# Editing a nanobody against a Campylobacter winged helix-turn-helix transcriptional regulator

Target sequence: MQINMNNVTCPLQIAANMINGKWKSIIIFQLSLGNSSLSKLQKDIIGISQKMLLEHLNQLRENGLVDKITYDGYPLKVEYFLTNRGKQMLKAIIIFQEIGIEVLKEKKLFNALNEKSLSYIRKSK

Starting nanobody, numbered sequentially like the target: QVQLVESGGALVQPGGSLRLSCAASGFTISTAVLRWYRQAPGKEREWVAGMHAPVGYTSYEDSVKGRFTISRDDARNTVYLQMNSLKPEDTAVYYCNVFKEDDYWGQGTQVTVSS

A model of the two together, with the target as the first chain:
């Protein structure tokens, strides 16, 4: 079914567009592990510029997937976190990852997955 | 019914070690996102460590990285936080959190680091 963007809005397309592109699903995945400052997110996500990270965080906030909290005091502390809608979207992202892992196993690339999985996310020891 | 029970909190001297446990029932942790949070008196609850159990990826808050290790025992359905080189600023109530369909929280365990 083809959706006319001027007159009808497809719920499936709305949800898909919230996480389109390279970085949005990775940001959501990283925030699933815990709340994070802007600087920690940039440090943990390899290859993202601060400008691009801020742009994507703003888009995720506009769509209600991510929000931020500011703590009073010195120094000023800001943390980003997943909203309830963001956690719902995370469920879908995890299903996508499970499907991707299964495909890699079928193609006998699973060892590459163990070495390069989450290649855009900095591993901790 | 999902239930999380933390244990292992204690009073320790600076430089000491503790291992916190979070026993889960009614929920399988091996397919979930596992987290530890802490809340010091008068402060907001803050994230400490997390693990995406299906792929084994872990992440840590900067101030605990290298000192704390999140782990799990799937056979016992239990999440752990190994805390080494403890400092007075680590004093807090530590909470276990798991997520798959919903968030579930434990009641917390008190860790006190003082001489």
């Amino acid at each position: 079914m083809q959706i006319n963007m001027n007159n009808v809005t497809c719920p499936l397309q709305i949800a898909a567009n919230m996480i389109n592109g390279k970085w949005k699903s990775i940001i959501i995945f990283q925030l699933s592990l815990g709340n994070s400052s802007l600087s920690k997110l940039q440090k943990d996500i390899i290859g993202i510029s601060q400008k691009m990270l801020l742009e994507h965080l703003n888009q995720l906030r506009e769509n209600g997937l991510v929000d931020k909290i500011t703590y009073d005091g010195y120094p000023l502390k800001v943390e980003y976190f997943l909203t309830n809608r963001g956690k719902q979207m995370l469920k879908a992202i995890i299903i996508f990852q499970e499907i991707g892992i299964e495909v890699l196993k079928e193609k006998k690339l699973f060892n590459a997955l163990n070495e390069k999985s989450l290649s855009y996310i900095r591993k901790s020891k | 019914q999902v239930q999380l029970v933390e244990s292992g909190g204690a009073l320790v001297q600076p430089g000491g070690s503790l291992r916190l446990s979070c026993a889960a029932s009614g929920f399988t942790i091996s397919t979930a996102v596992l987290r530890w949070y802490r809340q010091a008196p008068g402060k907001e609850r803050e994230w400490v460590a997390g693990m995406h159990a299906p792929v084994g990826y872990t992440s840590y808050e900067d101030s605990v990285k290298g000192r704390f290790t999140i782990s799990r025992d799937d056979a016992r359905n239990t999440v752990y936080l190994q805390m080494n080189s403890l400092k007075p600023e680590d004093t807090a109530v530590y909470y276990c959190n798991v997520f798959k369909e919903d968030d579930y929280w434990g009641q917390g365990t008190q860790v006190t680091v003082s001489s």

Every structure here, and every rise, fall or lack of change in binding, is a computational estimate rather than a measurement.

## 1. Mutant T31S

Suppose T31S were present in CDR1. Would the nanobody be predicted to bind more poorly?

Result: No, about as well as before. The starting design has no reliable placement on the target, and the binder's Ser31, a methyl group smaller than threonine, finds no consistent partner. The starting design remains the current lead.

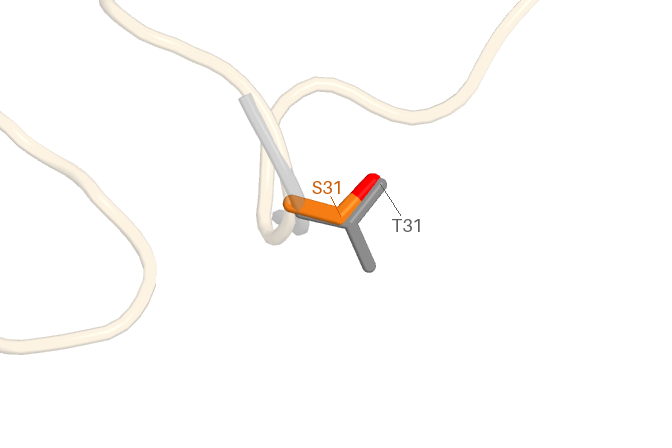
T31S, with no target residue near enough to draw; close-ups show the old side chain in gray, the new one in orange and target residues in blue. Here and below, any dashes link polar atoms that lie close in one sampled model; the description keeps to bonds found in a majority of the models.

## 2. Mutant F99Y

Is F99Y, in CDR3, likely to strengthen binding?

Result: No, it is predicted to weaken it. The edit adds a polar hydroxyl to the ring of the binder's Phe99. Neither version settles into a trustworthy pose, so no contact explains the decline, and Phe99 stays.

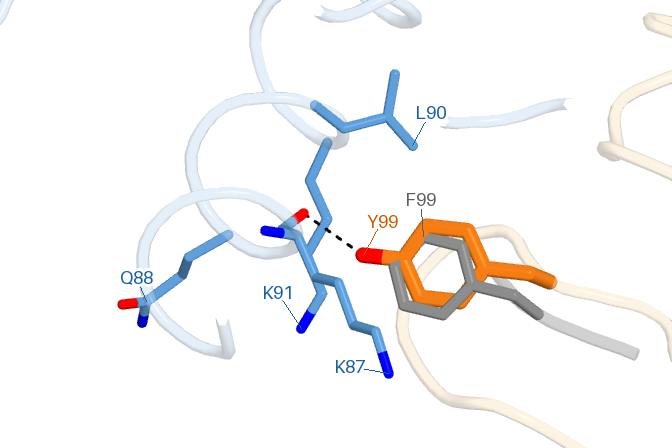
F99Y with the target's Lys87, Gln88, Leu90 and Lys91.

## 3. Mutant S59P

Is predicted binding lost with S59P in CDR2?

Result: Yes, it declines. Proline removes the hydroxyl and backbone NH of the binder's Ser59 and restricts the chain. Any of these could matter, but the docking is uncertain both before and after. The edit is dropped.

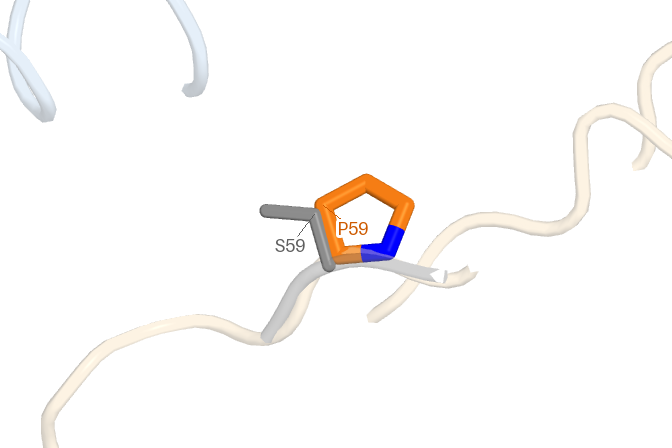
S59P, with the old binder laid onto the new pose and no target residue near enough to draw.

## 4. Mutant V33H

Does V33H, in CDR1, compromise modelled binding relative to the current lead?

Result: Yes, it does. The binder's small, nonpolar Val33 becomes a larger, polar ring. The complex remains too poorly defined to say why this hurts, and valine is retained.

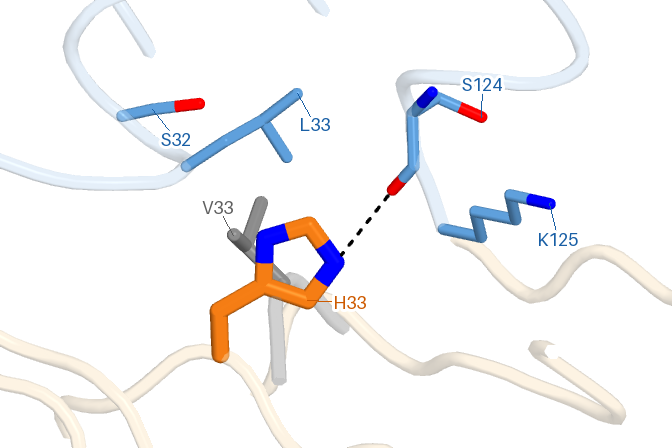
V33H with the target's Ser32, Leu33, Ser124 and Lys125.

## 5. Mutant F99H

What happens to predicted binding when CDR3 carries F99H?

Result: It deteriorates. Histidine keeps a flat ring at binder position 99 but, like tyrosine, is more polar than phenylalanine. That hints at a preference for a nonpolar side chain, although there is still no dependable pose to check. The current lead is unchanged.

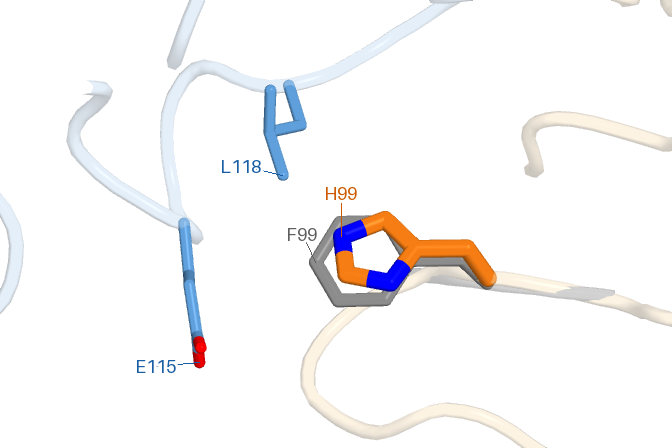
F99H with the target's Glu115 and Leu118, the old binder laid onto the new pose.

## 6. Mutant K100P

What does K100P, in CDR3, do to the binder's computed affinity?

Result: It raises it greatly. A defined pose emerges, with the binder's Pro100 resting against the target's Lys87. Proline may hold CDR3 in a useful shape, and removing a positive charge may ease the approach to a helix bearing Lys87 and Lys91. This mutant becomes the current lead.

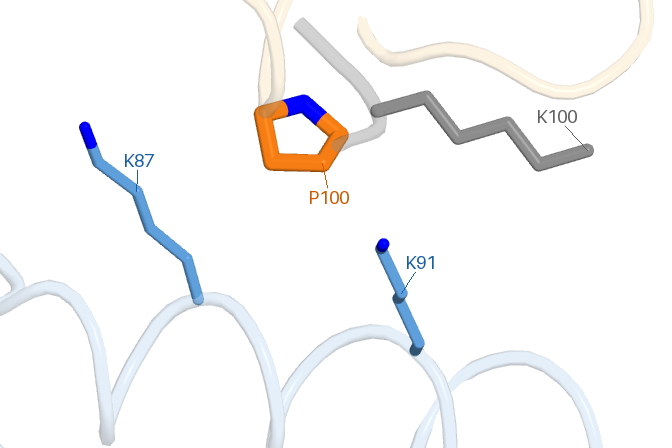
K100P with the target's Lys87 and Lys91, the old binder laid onto the new pose.

## 7. Mutant H52N/P54R

Suppose H52N/P54R were present in CDR2. Would we expect a poorer binder?

Result: No, a better one is predicted. The binder's His52 lay against the target's Phe29. Asn52 keeps that contact, reaches Leu118 and hydrogen-bonds to Gln97. The binder's Pro54 touched Ile94, whereas Arg54 lies along Glu98 and Ile101 and forms a salt bridge with Glu98, despite the like charge of nearby Lys105.

Elsewhere, the binder's Val33 takes up contact with the target's Phe29 as Val55 and Tyr57 leave it, and Tyr57 meets Gln30 and Glu115. The new polar pairings plausibly help, but this mutant cannot divide the credit between its edits. Both enter the current lead.

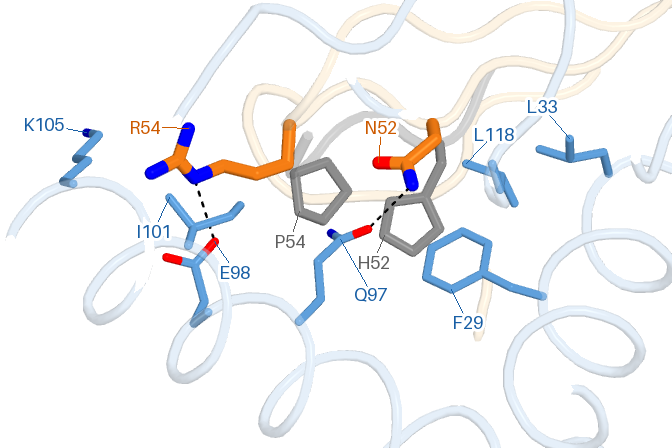
H52N/P54R with the target's Phe29, Leu33, Gln97, Glu98, Ile101, Lys105 and Leu118.

## 8. Mutant R54H

Is R54H, in CDR2, likely to strengthen binding?

Result: No, it probably weakens it. The binder's His54 still touches the target's Glu98 and Ile101, but a hydrogen bond to Glu98 replaces the salt bridge. The binder's Tyr57 also loses the target's Glu115 and Lys116. Arginine's charge pairing appears to be worth more than any repulsion from Lys105, and Arg54 stays.

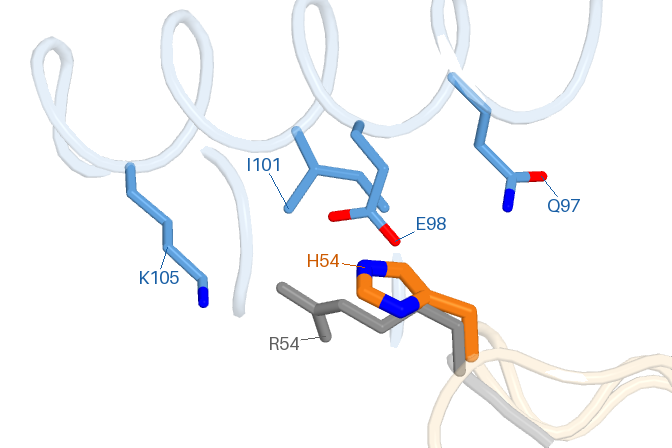
R54H with the target's Gln97, Glu98, Ile101 and Lys105.

## 9. Mutant P100S

Is predicted binding lost with P100S in CDR3?

Result: Yes, it declines. In the current lead the binder's Pro100 sits against the target's Lys91, which Ser100 only grazes. Neighboring CDR3 residues gain contacts with Lys87 and Lys91, but the binder's Tyr57 loses its hydrogen bond to the target's Gln30. Serine is uncharged too, so proline seems to offer more than the removal of a lysine, perhaps rigidity. Pro100 is kept.

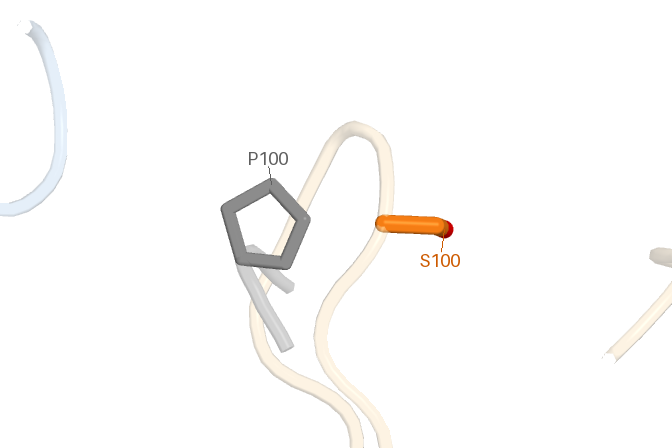
P100S, with the old binder laid onto the new pose and no target residue near enough to draw.

## 10. Mutant F99R

Does F99R, in CDR3, compromise modelled binding relative to the current lead?

Result: Yes, it does. The binder's Phe99 lies against the target's Lys87 and Leu90. Arg99 keeps Leu90 and hydrogen-bonds to the backbone of the target's Ser32, but the binder's Arg35 loses its own bond to that backbone. A positive side chain is probably a poor substitute for a nonpolar ring beside a leucine and a lysine. The edit is set aside.

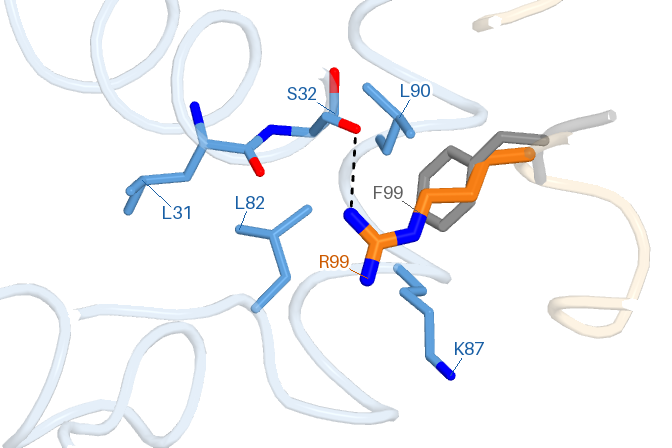
F99R with the target's Leu31, Ser32, Leu82, Lys87 and Leu90.

## 11. Mutant F99N

What happens to predicted binding when CDR3 carries F99N?

Result: It deteriorates. The binder's short, polar Asn99 gives up the ring's contacts with the target's Lys87 and Leu90 and makes no lasting ones of its own, although Pro100 now reaches Leu90. Tyrosine, histidine, arginine and asparagine all add polarity here and all fare worse, which suggests a need for hydrophobic bulk. Phe99 remains.

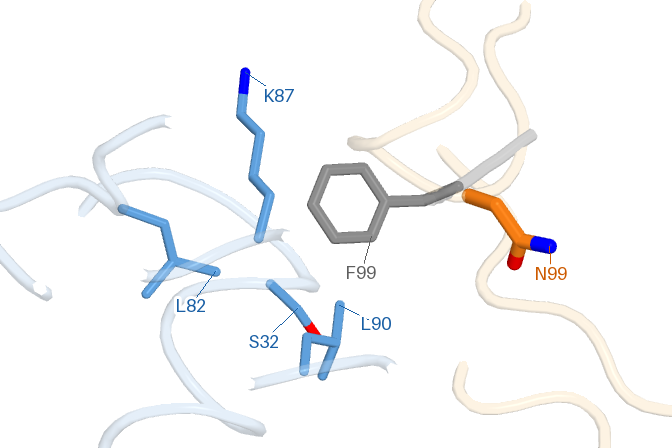
F99N with the target's Ser32, Leu82, Lys87 and Leu90.

## 12. Mutant P100E

What does P100E, in CDR3, do to the binder's computed affinity?

Result: It lowers it sharply. A negative charge might seem suited to the target's lysines, yet the binder's Glu100 holds no stable contact where proline met Lys91. The pose shifts: the binder's Val33 leaves the target's Phe29 and Leu33, and Asn52 loses its hydrogen bond to Gln97. As with serine, the loss of proline's backbone constraint may be responsible. The current lead stands.

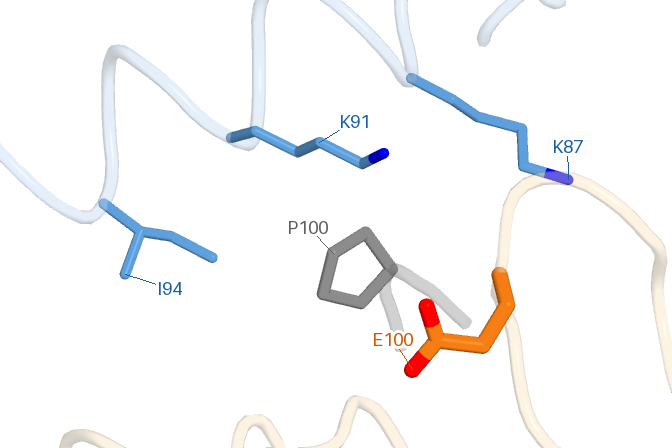
P100E with the target's Lys87, Lys91 and Ile94.

## 13. Mutant T31S

Suppose T31S were present in CDR1 of the current lead, which carries H52N/P54R/K100P. Would predicted binding be poorer?

Result: No, it would be better. Threonine and serine at binder position 31 both merely brush the target's Ile94 and Glu98. The binder's Phe99 gains contact with the target's Lys91, while Asp102 loses its packing against Lys87 but retains a salt bridge to it. These small changes do not clearly explain the gain. An edit that was neutral in the starting design helps in this setting, and it joins the current lead.

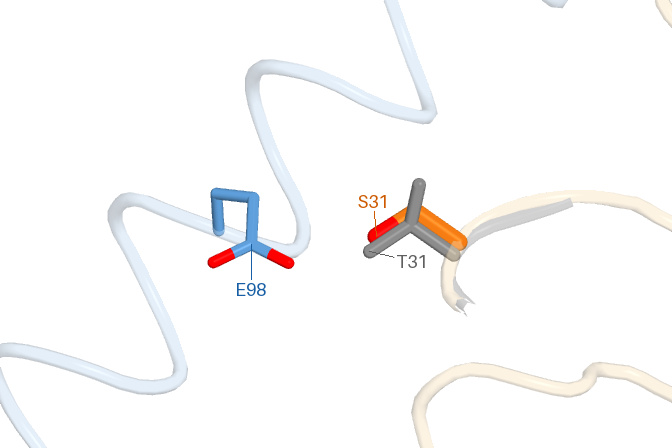
T31S with the target's Glu98.

## 14. Mutant D102N

Is D102N, in CDR3, likely to strengthen binding?

Result: No, it is predicted to weaken it greatly. The binder's Asp102 forms a salt bridge with the target's Lys87, which Asn102 scarcely reaches. The binder's Tyr57 also loses its hydrogen bond to the target's Gln30. Asparagine is nearly the same shape as aspartate, so the missing charge is the likely cause. Asp102 is kept.

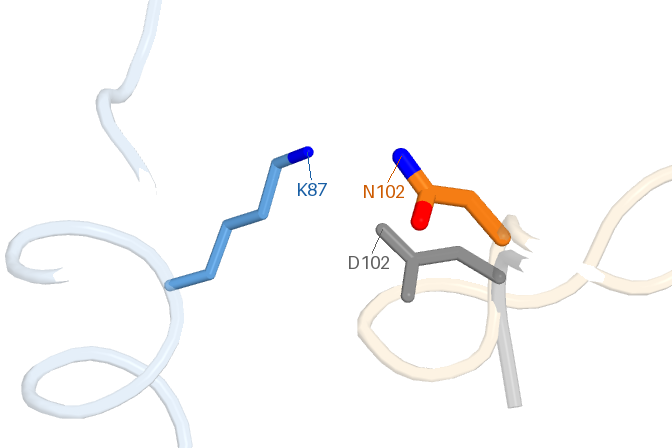
D102N with the target's Lys87.

## 15. Mutant D102L

Is predicted binding lost with D102L in CDR3?

Result: Yes, it declines steeply. The binder's nonpolar Leu102 cannot pair with the target's Lys87 and finds no other steady partner. The binder's Asp103 takes over the salt bridge, but Phe99 loses the target's Lys91 and Ile94, and the binder's Lys65 comes near the like-charged Lys43 of the target. The acid apparently needs to be at position 102, where it stays.

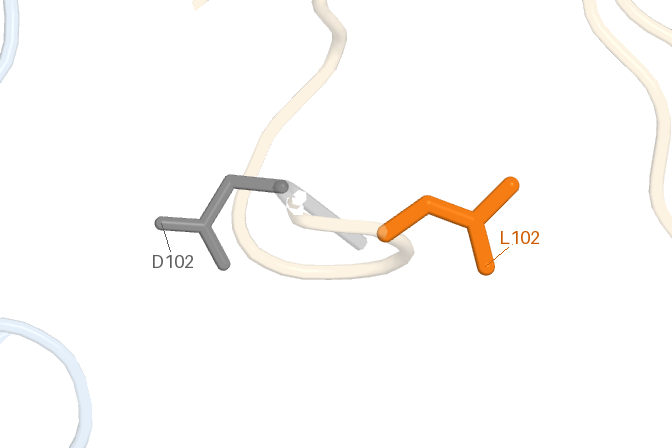
D102L, with the old binder laid onto the new pose and no target residue near enough to draw.

## 16. Mutant G56H

Does G56H, in CDR2, compromise modelled binding relative to the current lead?

Result: Yes, severely. The binder's Gly56 lightly touches the target's Asn114, while His56 makes no consistent contact. Next door, the binder's Tyr57 loses its hydrogen bond to the target's Gln30 and its contacts with Ser117 and Leu118. Glycine's small size or backbone freedom may be what lets CDR2 seat that tyrosine. The edit is dropped.

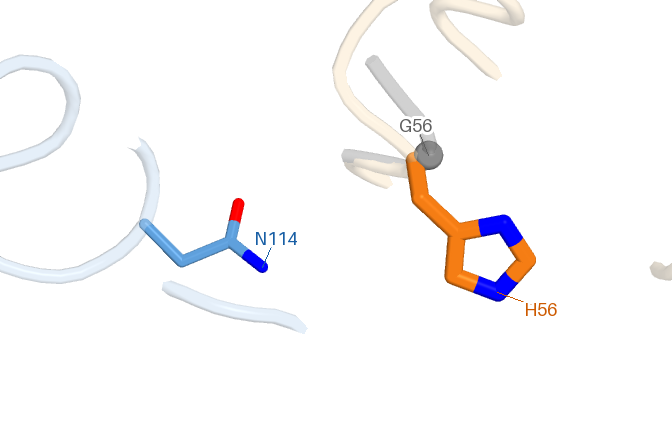
G56H with the target's Asn114.

## 17. Mutant Y57F/S59Y

What happens to predicted binding when CDR2 carries Y57F/S59Y?

Result: It deteriorates badly, and no credible pose remains. In the current lead, the binder's Tyr57 hydrogen-bonds to the target's Gln30 and nestles among Leu33, Lys116, Ser117 and Leu118. The binder's Ser59 touches Leu33 and hydrogen-bonds to Asp44. Phe57 lacks the hydroxyl and Tyr59 is much bulkier than serine, so either edit could be responsible. Neither is carried forward.

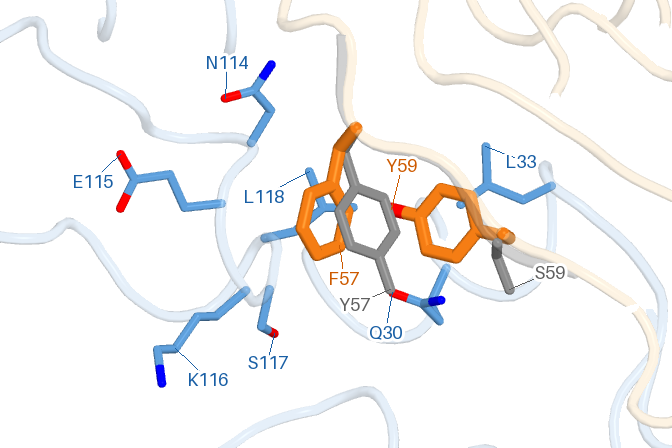
Y57F/S59Y with the target's Gln30, Leu33 and Asn114 through Leu118, the mutant laid onto the earlier design's pose.

## 18. Mutant R35G/Y57F

What does R35G/Y57F, spanning CDR1 and CDR2, do to the binder's computed affinity?

Result: It lowers it greatly, leaving the placement uncertain. Gly35 removes the binder side chain that hydrogen-bonded to the backbone of the target's Ser32, and Phe57 again lacks a hydroxyl for Gln30. Y57F is common to both mutants that lose the established pose, but it is never tested alone, so its share is unknown. Both edits are dropped.

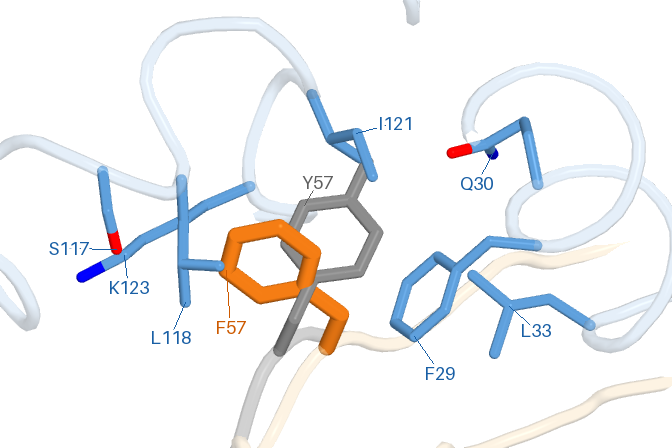
Y57F with the target's Phe29, Gln30, Leu33, Ser117, Leu118, Ile121 and Lys123.

## What does this target want from a binder?

The best design overall carries T31S/H52N/P54R/K100P. It has a confidently modelled interface and is predicted to bind far better than the starting nanobody.

Final sequence: QVQLVESGGALVQPGGSLRLSCAASGFTISSAVLRWYRQAPGKEREWVAGMNARVGYTSYEDSVKGRFTISRDDARNTVYLQMNSLKPEDTAVYYCNVFPEDDYWGQGTQVTVSS

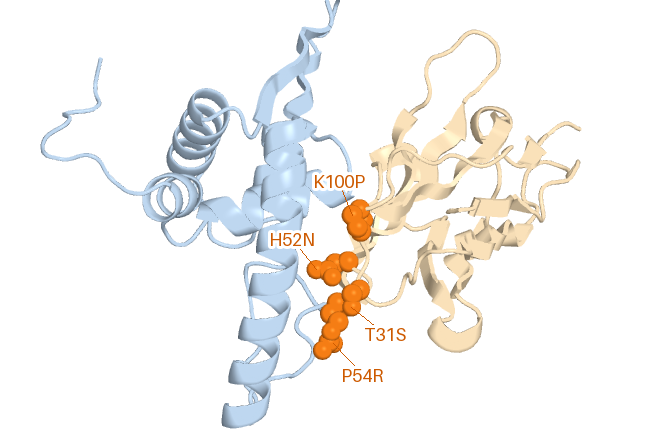
The whole final complex, with the target in pale blue, the binder in pale orange and side chains that differ from the start as orange spheres.

Along the target's helical stretch from Lys87 to Lys105, the predictions favor matched charges around a hydrophobic contact. The binder's Asp102 pairs with Lys87 and its Arg54 with Glu98. Between them, the binder's Phe99 covers Leu90, Ile94 and the stems of Lys87 and Lys91. Proline is preferred at binder position 100, probably for loop shape, and serine at 31, for unclear reasons. The binder's Asn52, introduced only alongside Arg54, supplies an amide for the target's Gln97.

Around the target's Phe29 to Leu33, the modelled interface uses the binder's small, nonpolar Val33, with hydrogen bonds from Arg35 to the Ser32 backbone and from Tyr57 to Gln30. Tyr57, preceded by Gly56, also lies against the target's loop at Lys116 to Leu118. The binder's Ser59 bonds to the target's Asp44. The binder's Trp47, Val55 and Tyr60 add contacts with the target's Leu33, Leu113 and Lys40 respectively, though no mutant tests them.

In the binder, the predictions argue against polar replacements for Phe99, neutral residues at 102, serine or glutamate at 100, proline at 59, and histidine at 33, 54 or 56. They also disfavor Y57F combined with either S59Y or R35G.